User: The target is the nucleotidyltransferase domain-containing protein from Pseudanabaena cinerea.

Target sequence: MESKVLLQRIKEIVYEIEPTAQIFLYGSRARANARPDSDWDILILVDGVVNPSRRDRLRHQIYEIEWETGEVICSIIRSRQEWNTPRFQQTPFSKSIEKEAILL

Starting binder: SELEREVEEAIELFRRLIRRHLESALEEFLQGGGGSPRDLEEFFDEAARIKRQLAVSFIRRVFRIFREHGDEDEDEADEIIRRAVEVVEEAQ

Modelled complex:
Amino acid sequence: MESKVLLQRIKEIVYEIEPTAQIFLYGSRARANARPDSDWDILILVDGVVNPSRRDRLRHQIYEIEWETGEVICSIIRSRQEWNTPRFQQTPFSKSIEKEAILL
Amino acid sequence: SELEREVEEAIELFRRLIRRHLESALEEFLQGGGGSPRDLEEFFDEAARIKRQLAVSFIRRVFRIFREHGDEDEDEADEIIRRAVEVVEEAQ
Repeated sequence: MESKVLLQRIKEIVYEIEPTAQIFLYGSRARANARPDSDWDILILVDGVVNPSRRDRLRHQIYEIEWETGEVICSIIRSRQEWNTPRFQQTPFSKSIEKEAILL
Repeated sequence: SELEREVEEAIELFRRLIRRHLESALEEFLQGGGGSPRDLEEFFDEAARIKRQLAVSFIRRVFRIFREHGDEDEDEADEIIRRAVEVVEEAQ
């Protein structure tokens, strides 16, 4: 499956459940140095509290895409409010997102 | 058979998904600088949820394959279901 088609499927599935989400591609796929078997690394920012049930709903849909395509799609789901705190913004992960992530 | 082939492909993908998602979760945990007892408990809870959800999605995939091939060979289907159960038990 072509990269643009896969990313569009991910966007559609996530927005169906979380219409106000921000979705970022990061990692080797965002750096354009991925191997054919590289994971797709996705950060999903949502408003409000991220509890296990909310995370499970998103994951379930992403797993369905993985089964359909054979691609590995690893997602991190975070509260936008938590993400925007100084504690989170000062982490190495947040800095790498700022440097290389692509807003989908 | 086509049924056997599709189920073996699903088993192979399931094993890859389990491994890659657990590796990713561990990397996130280690990169986050966590390590408190509470953070460790949360990591293991998350790993268990990942394994459970992937097992559910794998079984759904196997049922979908079975429905698409329906009446092909019931003895073969029984063996394949047994194999899928073994694979799920291995992942737990």

Model: All structures and outcomes here come from computational prediction and may not reflect real binding.

User: Is the variant with R60E and R61E, in the binder's second helix, predicted to bind better?

Model: Yes, predicted better, so it becomes the template. Binder Glu61 rests against target Trp67, as the arginine did. Position 60 formerly grazed target Glu64 and now puts a like charge near it, so the contacts don't explain the gain.

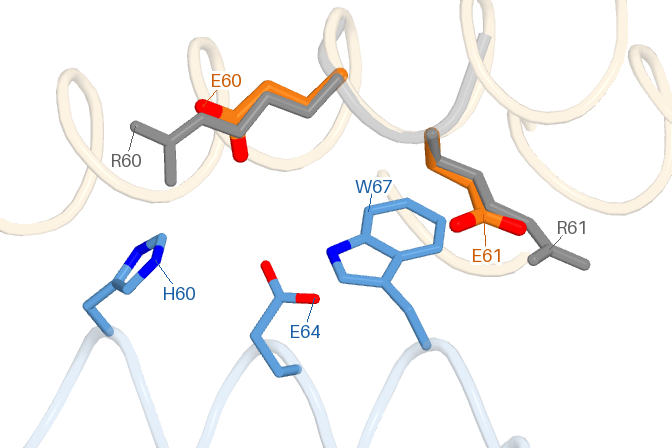
R60E and R61E near target His60, Glu64 and Trp67, with old side chains gray, new ones orange and target residues blue. In every panel, a dashed line is a polar contact in that particular model; the description keeps to bonds found in a majority of the models.

User: What do Q31R and F58E do to predicted binding?

Model: Decline. In the first helix, binder Arg31 lies against target Phe93, as glutamine did. In the second, Glu58 still touches target Trp67, but binder Ser57 loses its hydrogen bond to that tryptophan. A charge may suit the indole ring less than phenylalanine does, though either replacement could be responsible.

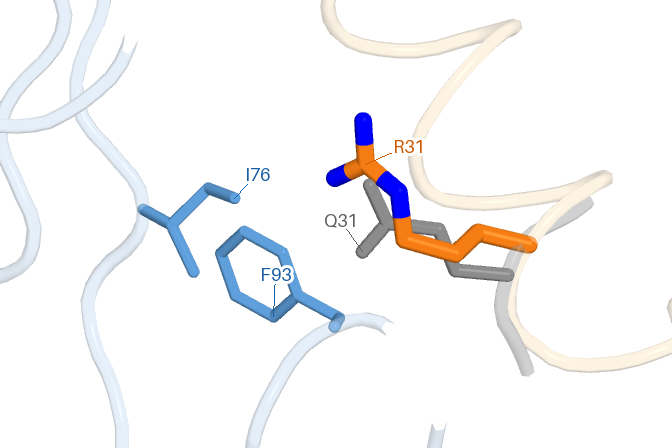
Q31R with target Ile76 and Phe93.

User: What's the verdict on R16Q with L17M, in the first helix?

Model: No real change in predicted binding, so the template stays. Binder Gln16 keeps the contact with target Val72. Met17 retains leucine's contacts with target Glu66 and Trp67 while trading Val72 for Tyr63, plausibly an even exchange between hydrophobic side chains.

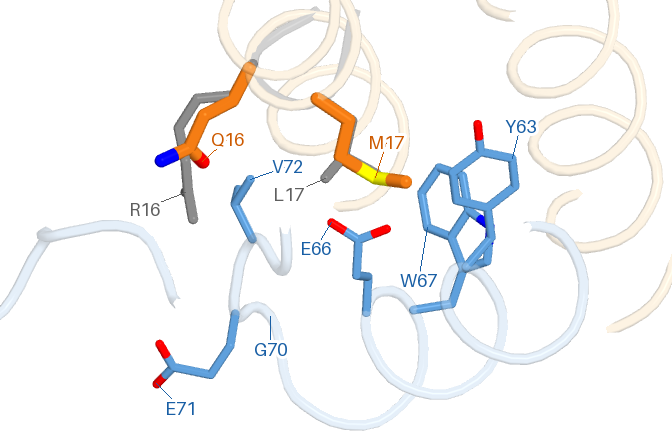
L17M and R16Q with target Tyr63, Glu66, Trp67 and Val72.

User: Would E28D and F58Y leave binding unaffected?

Model: Yes, it is predicted to be essentially unaffected. Binder Asp28, though shorter, still touches target Ile76 and forms the salt bridge to Arg78, while Tyr58 keeps an aromatic ring against target Trp67. Binder Arg64 loses its salt bridge to target Glu64 at no evident cost.

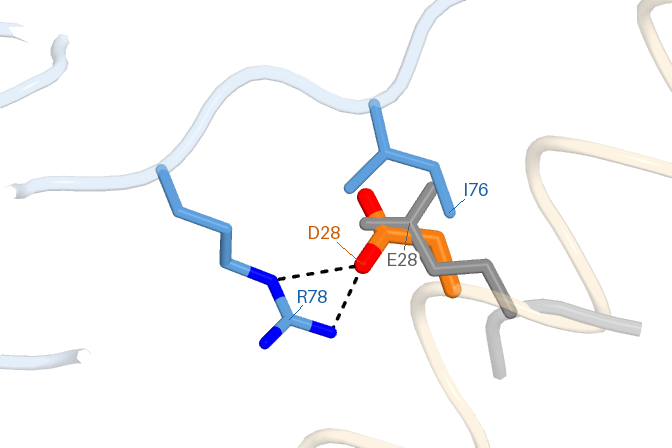
E28D with target Ile76 and Arg78.

User: Do E46R and E61M weaken or strengthen binding?

Model: They weaken predicted binding sharply. Binder Glu46, in the second helix, formed salt bridges with target Arg55 and Arg59. Arginine brings a positive charge to that pair, and binder Ile50 loses contact with Arg59. Met61 still meets target Trp67, so repulsion at 46 is the likelier cause.

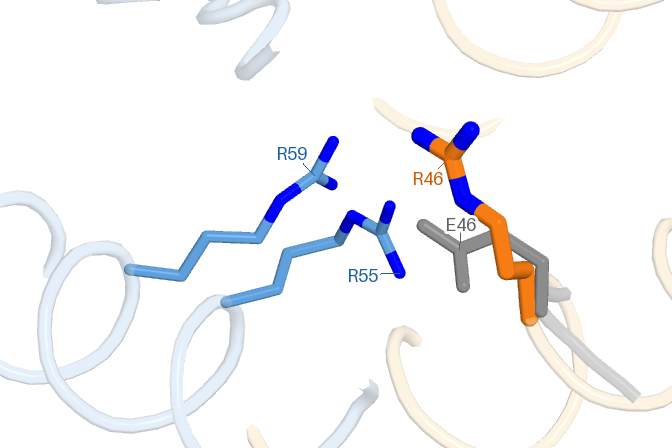
E46R with target Arg55 and Arg59.

User: Should L17R and E60A be carried forward?

Model: There's no need, as predicted binding seems unaffected. Binder Arg17 gives up leucine's contacts with target Trp67 and Val72, but gains a salt bridge to Glu66 and hydrogen bonds to the backbone of Glu66 and Glu71. These may offset the lost packing. Ala60 removes the like charge near target Glu64 and makes no lasting contact.

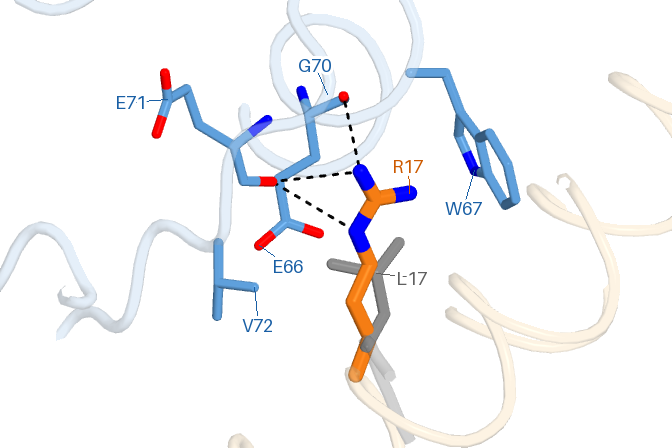
L17R with target Glu66, Trp67, Glu71 and Val72.

User: Is the variant with H21Y and S57L predicted to bind better?

Model: No, it is predicted to be far worse. In the template's first helix, His21 nestles against target Tyr63, Glu66 and Cys74 and hydrogen-bonds to Glu66. In the second, Ser57 hydrogen-bonds to target Trp67. Both replacements are bulkier, and leucine cannot make that bond. Crowding is plausible, but the variant has no reliable modelled placement, so its contacts are unknown.

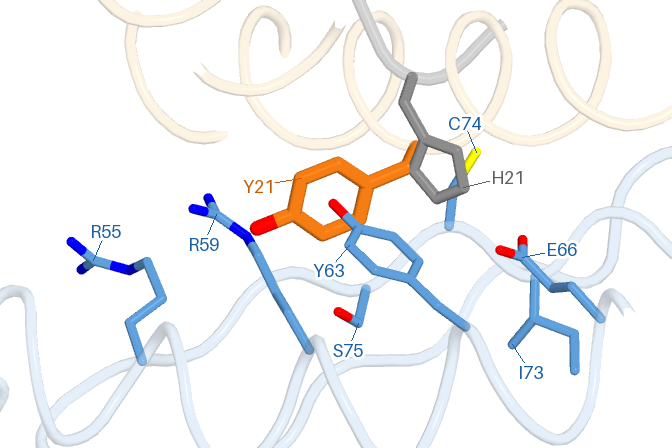
H21Y, overlaid on the template's pose, with target Tyr63, Glu66 and Cys74.

User: What is the predicted effect of F14Q with L17R?

Model: None. Binder Gln14 only brushes target Trp67, where phenylalanine sat against it, but binder Ala10 now makes contact there. Arg17 again forms a salt bridge with target Glu66, this time also touching Tyr63 and Trp67. This stretch of the first helix seems adaptable.

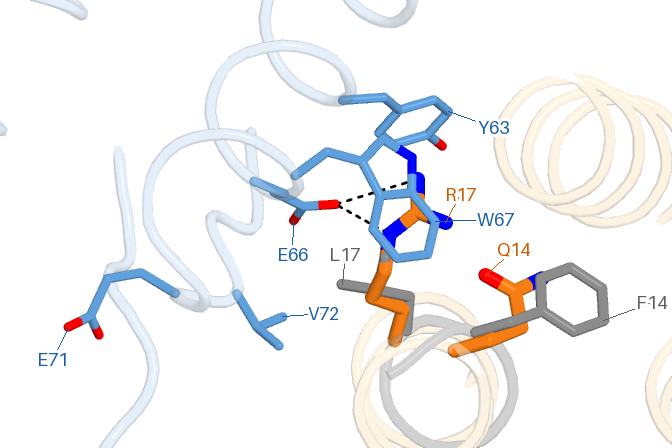
L17R and F14Q with target Tyr63, Glu66 and Trp67.

User: What's the verdict on H21Q with E46W?

Model: Unfavorable, with much weaker predicted binding. Binder Gln21 hydrogen-bonds to target Arg59 and the Ile73 backbone, but loses histidine's contacts with Tyr63, Glu66 and Cys74. Trp46 leans on target Arg55 and, being uncharged, forfeits both salt bridges. Either loss could account for the drop.

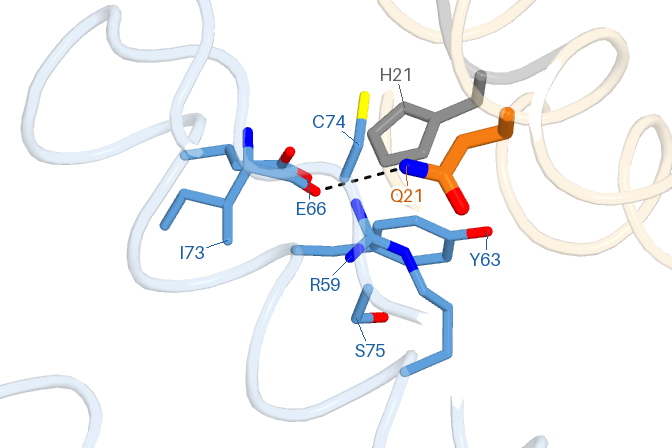
H21Q with target Arg59, Tyr63, Glu66, Ile73 and Cys74.

User: Would R20F and R64L leave binding unaffected?

Model: No, predicted binding drops steeply. Binder Phe20, in the first helix, touches target Asp39, Val72 and Cys74 but cannot replace arginine's salt bridge to Asp39. Leu64 loses the bridge to target Glu64, and binder Ser57 loses its hydrogen bond to Trp67. The Glu64 bridge vanished harmlessly with E28D and F58Y, which tentatively points to position 20.

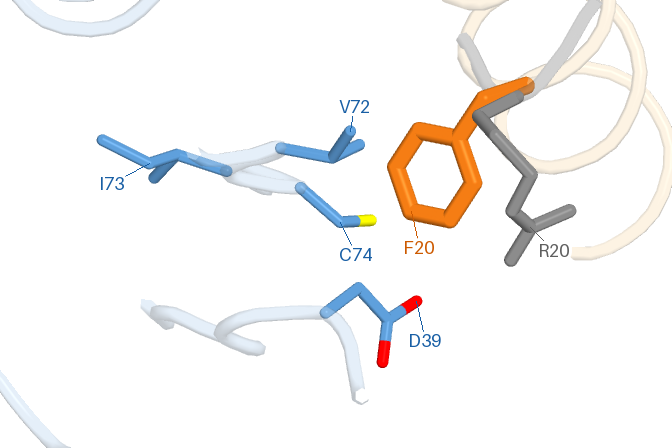
R20F with target Asp39, Val72 and Cys74.

User: Do G32T and Q53G weaken or strengthen binding?

Model: They strengthen predicted binding, and this variant becomes the template. In the first helix, Gly32 made no stable contact, whereas threonine reaches target Phe88 and Phe93. In the second, Gly53 gives up glutamine's contacts with target Asp56 and scarcely reaches Tyr63, which binder Ser57 now touches. Binder His21 and Glu60 gain hydrogen bonds to the target's Ile73 backbone and His60, respectively. Covering the aromatic patch and removing bulk at 53 may both help.

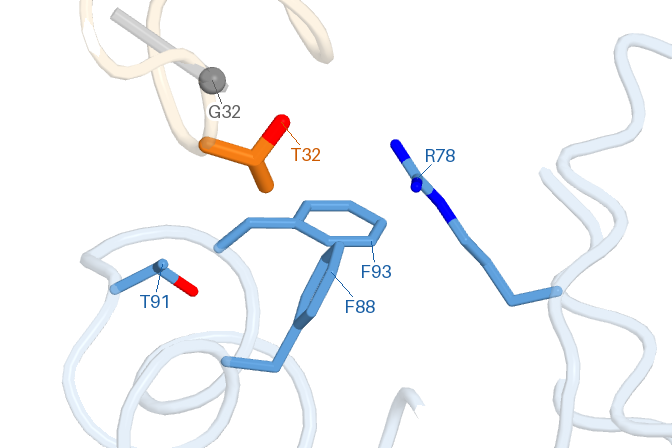
G32T with target Phe88, Thr91 and Phe93.

User: Should E46D and E60D be carried forward?

Model: They're optional, as predicted binding holds level, and the template stays. Binder Asp46 keeps the salt bridge to target Arg59 but not Arg55, and Asp60 loses the hydrogen bond to target His60. Retaining a negative charge at 46 appears to be enough.

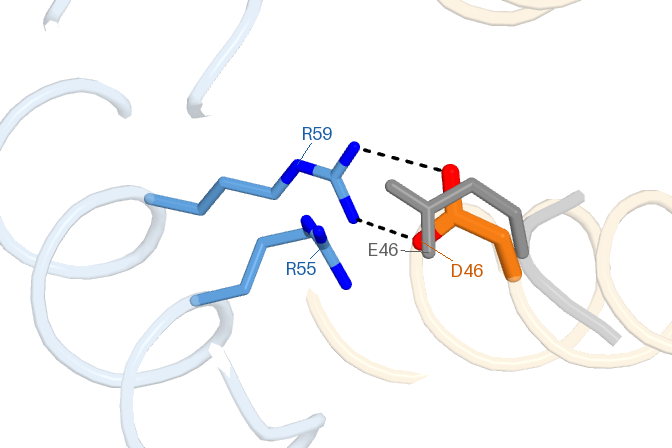
E46D with target Arg55 and Arg59.

User: Is the variant with H21I and T32M predicted to bind better?

Model: No, predicted worse. Binder Ile21 keeps none of histidine's packing or hydrogen bonds, and binder Ser24 loses contact with target Cys74. Met32 stays on target Phe88 but exchanges Phe93 for Thr91. Every variant lacking His21 has fallen behind, which implicates the histidine, though it was never replaced alone.

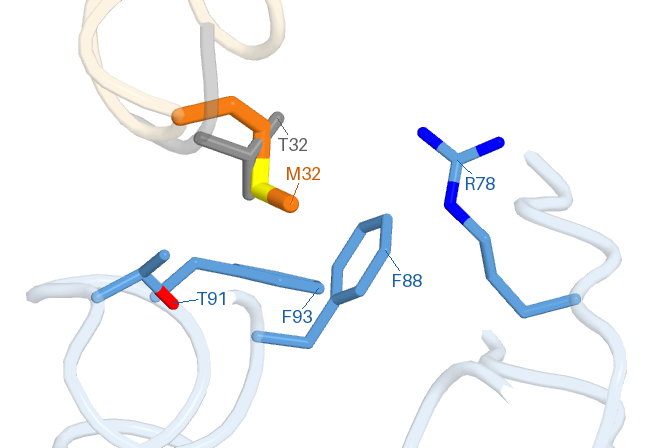
T32M with target Phe88, Thr91 and Phe93.

User: What do I50P and E61I do to predicted binding?

Model: Decline, and a large one. Binder Ile50 lay against target Arg59, while proline only skims Arg59 and Tyr63. Binder His21 also loses its packing against Tyr63 and Glu66. Ile61 still touches target Trp67, so the likelier cause is proline, which lacks a backbone NH and may distort the second helix.

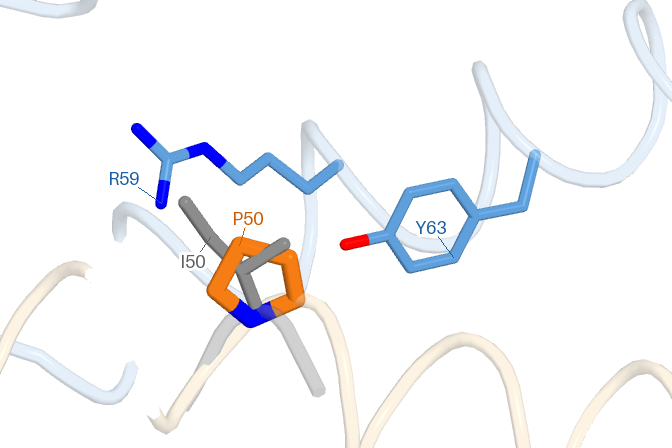
I50P with target Arg59 and Tyr63.

User: What's the verdict on V56F with E60H?

Model: Indifferent, with no real predicted change. Binder Val56 hardly reached target His60, and phenylalanine finds no lasting contact. The histidine at binder position 60 loses both the hydrogen bond to target His60 and the like charge near Glu64. Both positions seem peripheral.

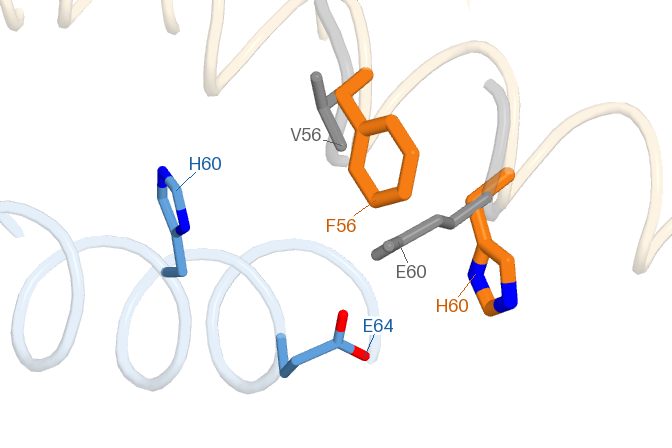
E60H and V56F with target His60 and Glu64.

User: Would P37R and E61R leave binding unaffected?

Model: Yes, essentially, according to the prediction. Binder position 37, in the second helix, has no stable target contact as proline or arginine. Arg61 rests on target Trp67 just as glutamate did, suggesting that the sign of its charge matters little.

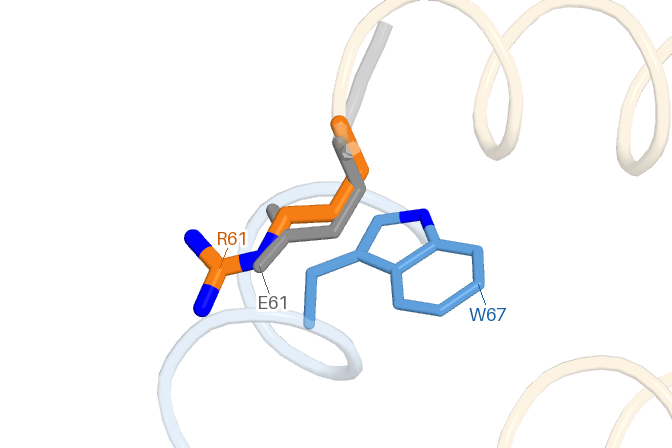
E61R with target Trp67.

User: Which design comes out best overall?

Model: The one carrying R60E, R61E, G32T and Q53G. It is predicted to bind better than the starting binder, with a confidently modelled interface.

Final binder: SELEREVEEAIELFRRLIRRHLESALEEFLQTGGGSPRDLEEFFDEAARIKRGLAVSFIEEVFRIFREHGDEDEDEADEIIRRAVEVVEEAQ

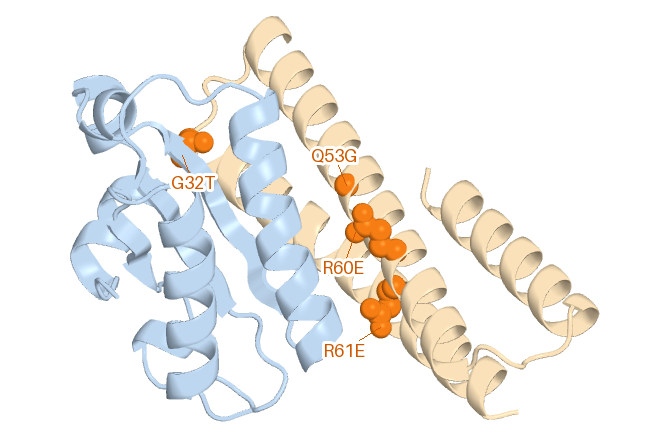
The final complex, with the target pale blue, the binder pale orange and side chains that differ from the start as orange spheres.

User: What does this target want from a binder?

Model: The predictions favor two intact helices with complementary charges: an acid at 46 facing target Arg55 and Arg59, an acid at 28 facing Arg78, and arginine at 20 facing Asp39. They favor histidine at 21 against target Tyr63, Glu66 and Cys74. Around target Trp67, they favor serine at 57, an aromatic ring at 58, and leucine, methionine or arginine at 17. Threonine at 32, against target Phe88 and Phe93, is favored together with glycine at 53.

They argue against a positive or bulky neutral residue at 46, proline at 50, a charge at 58, and giving up binder His21 or Arg20. Because replacements came in pairs, these assignments remain inferences.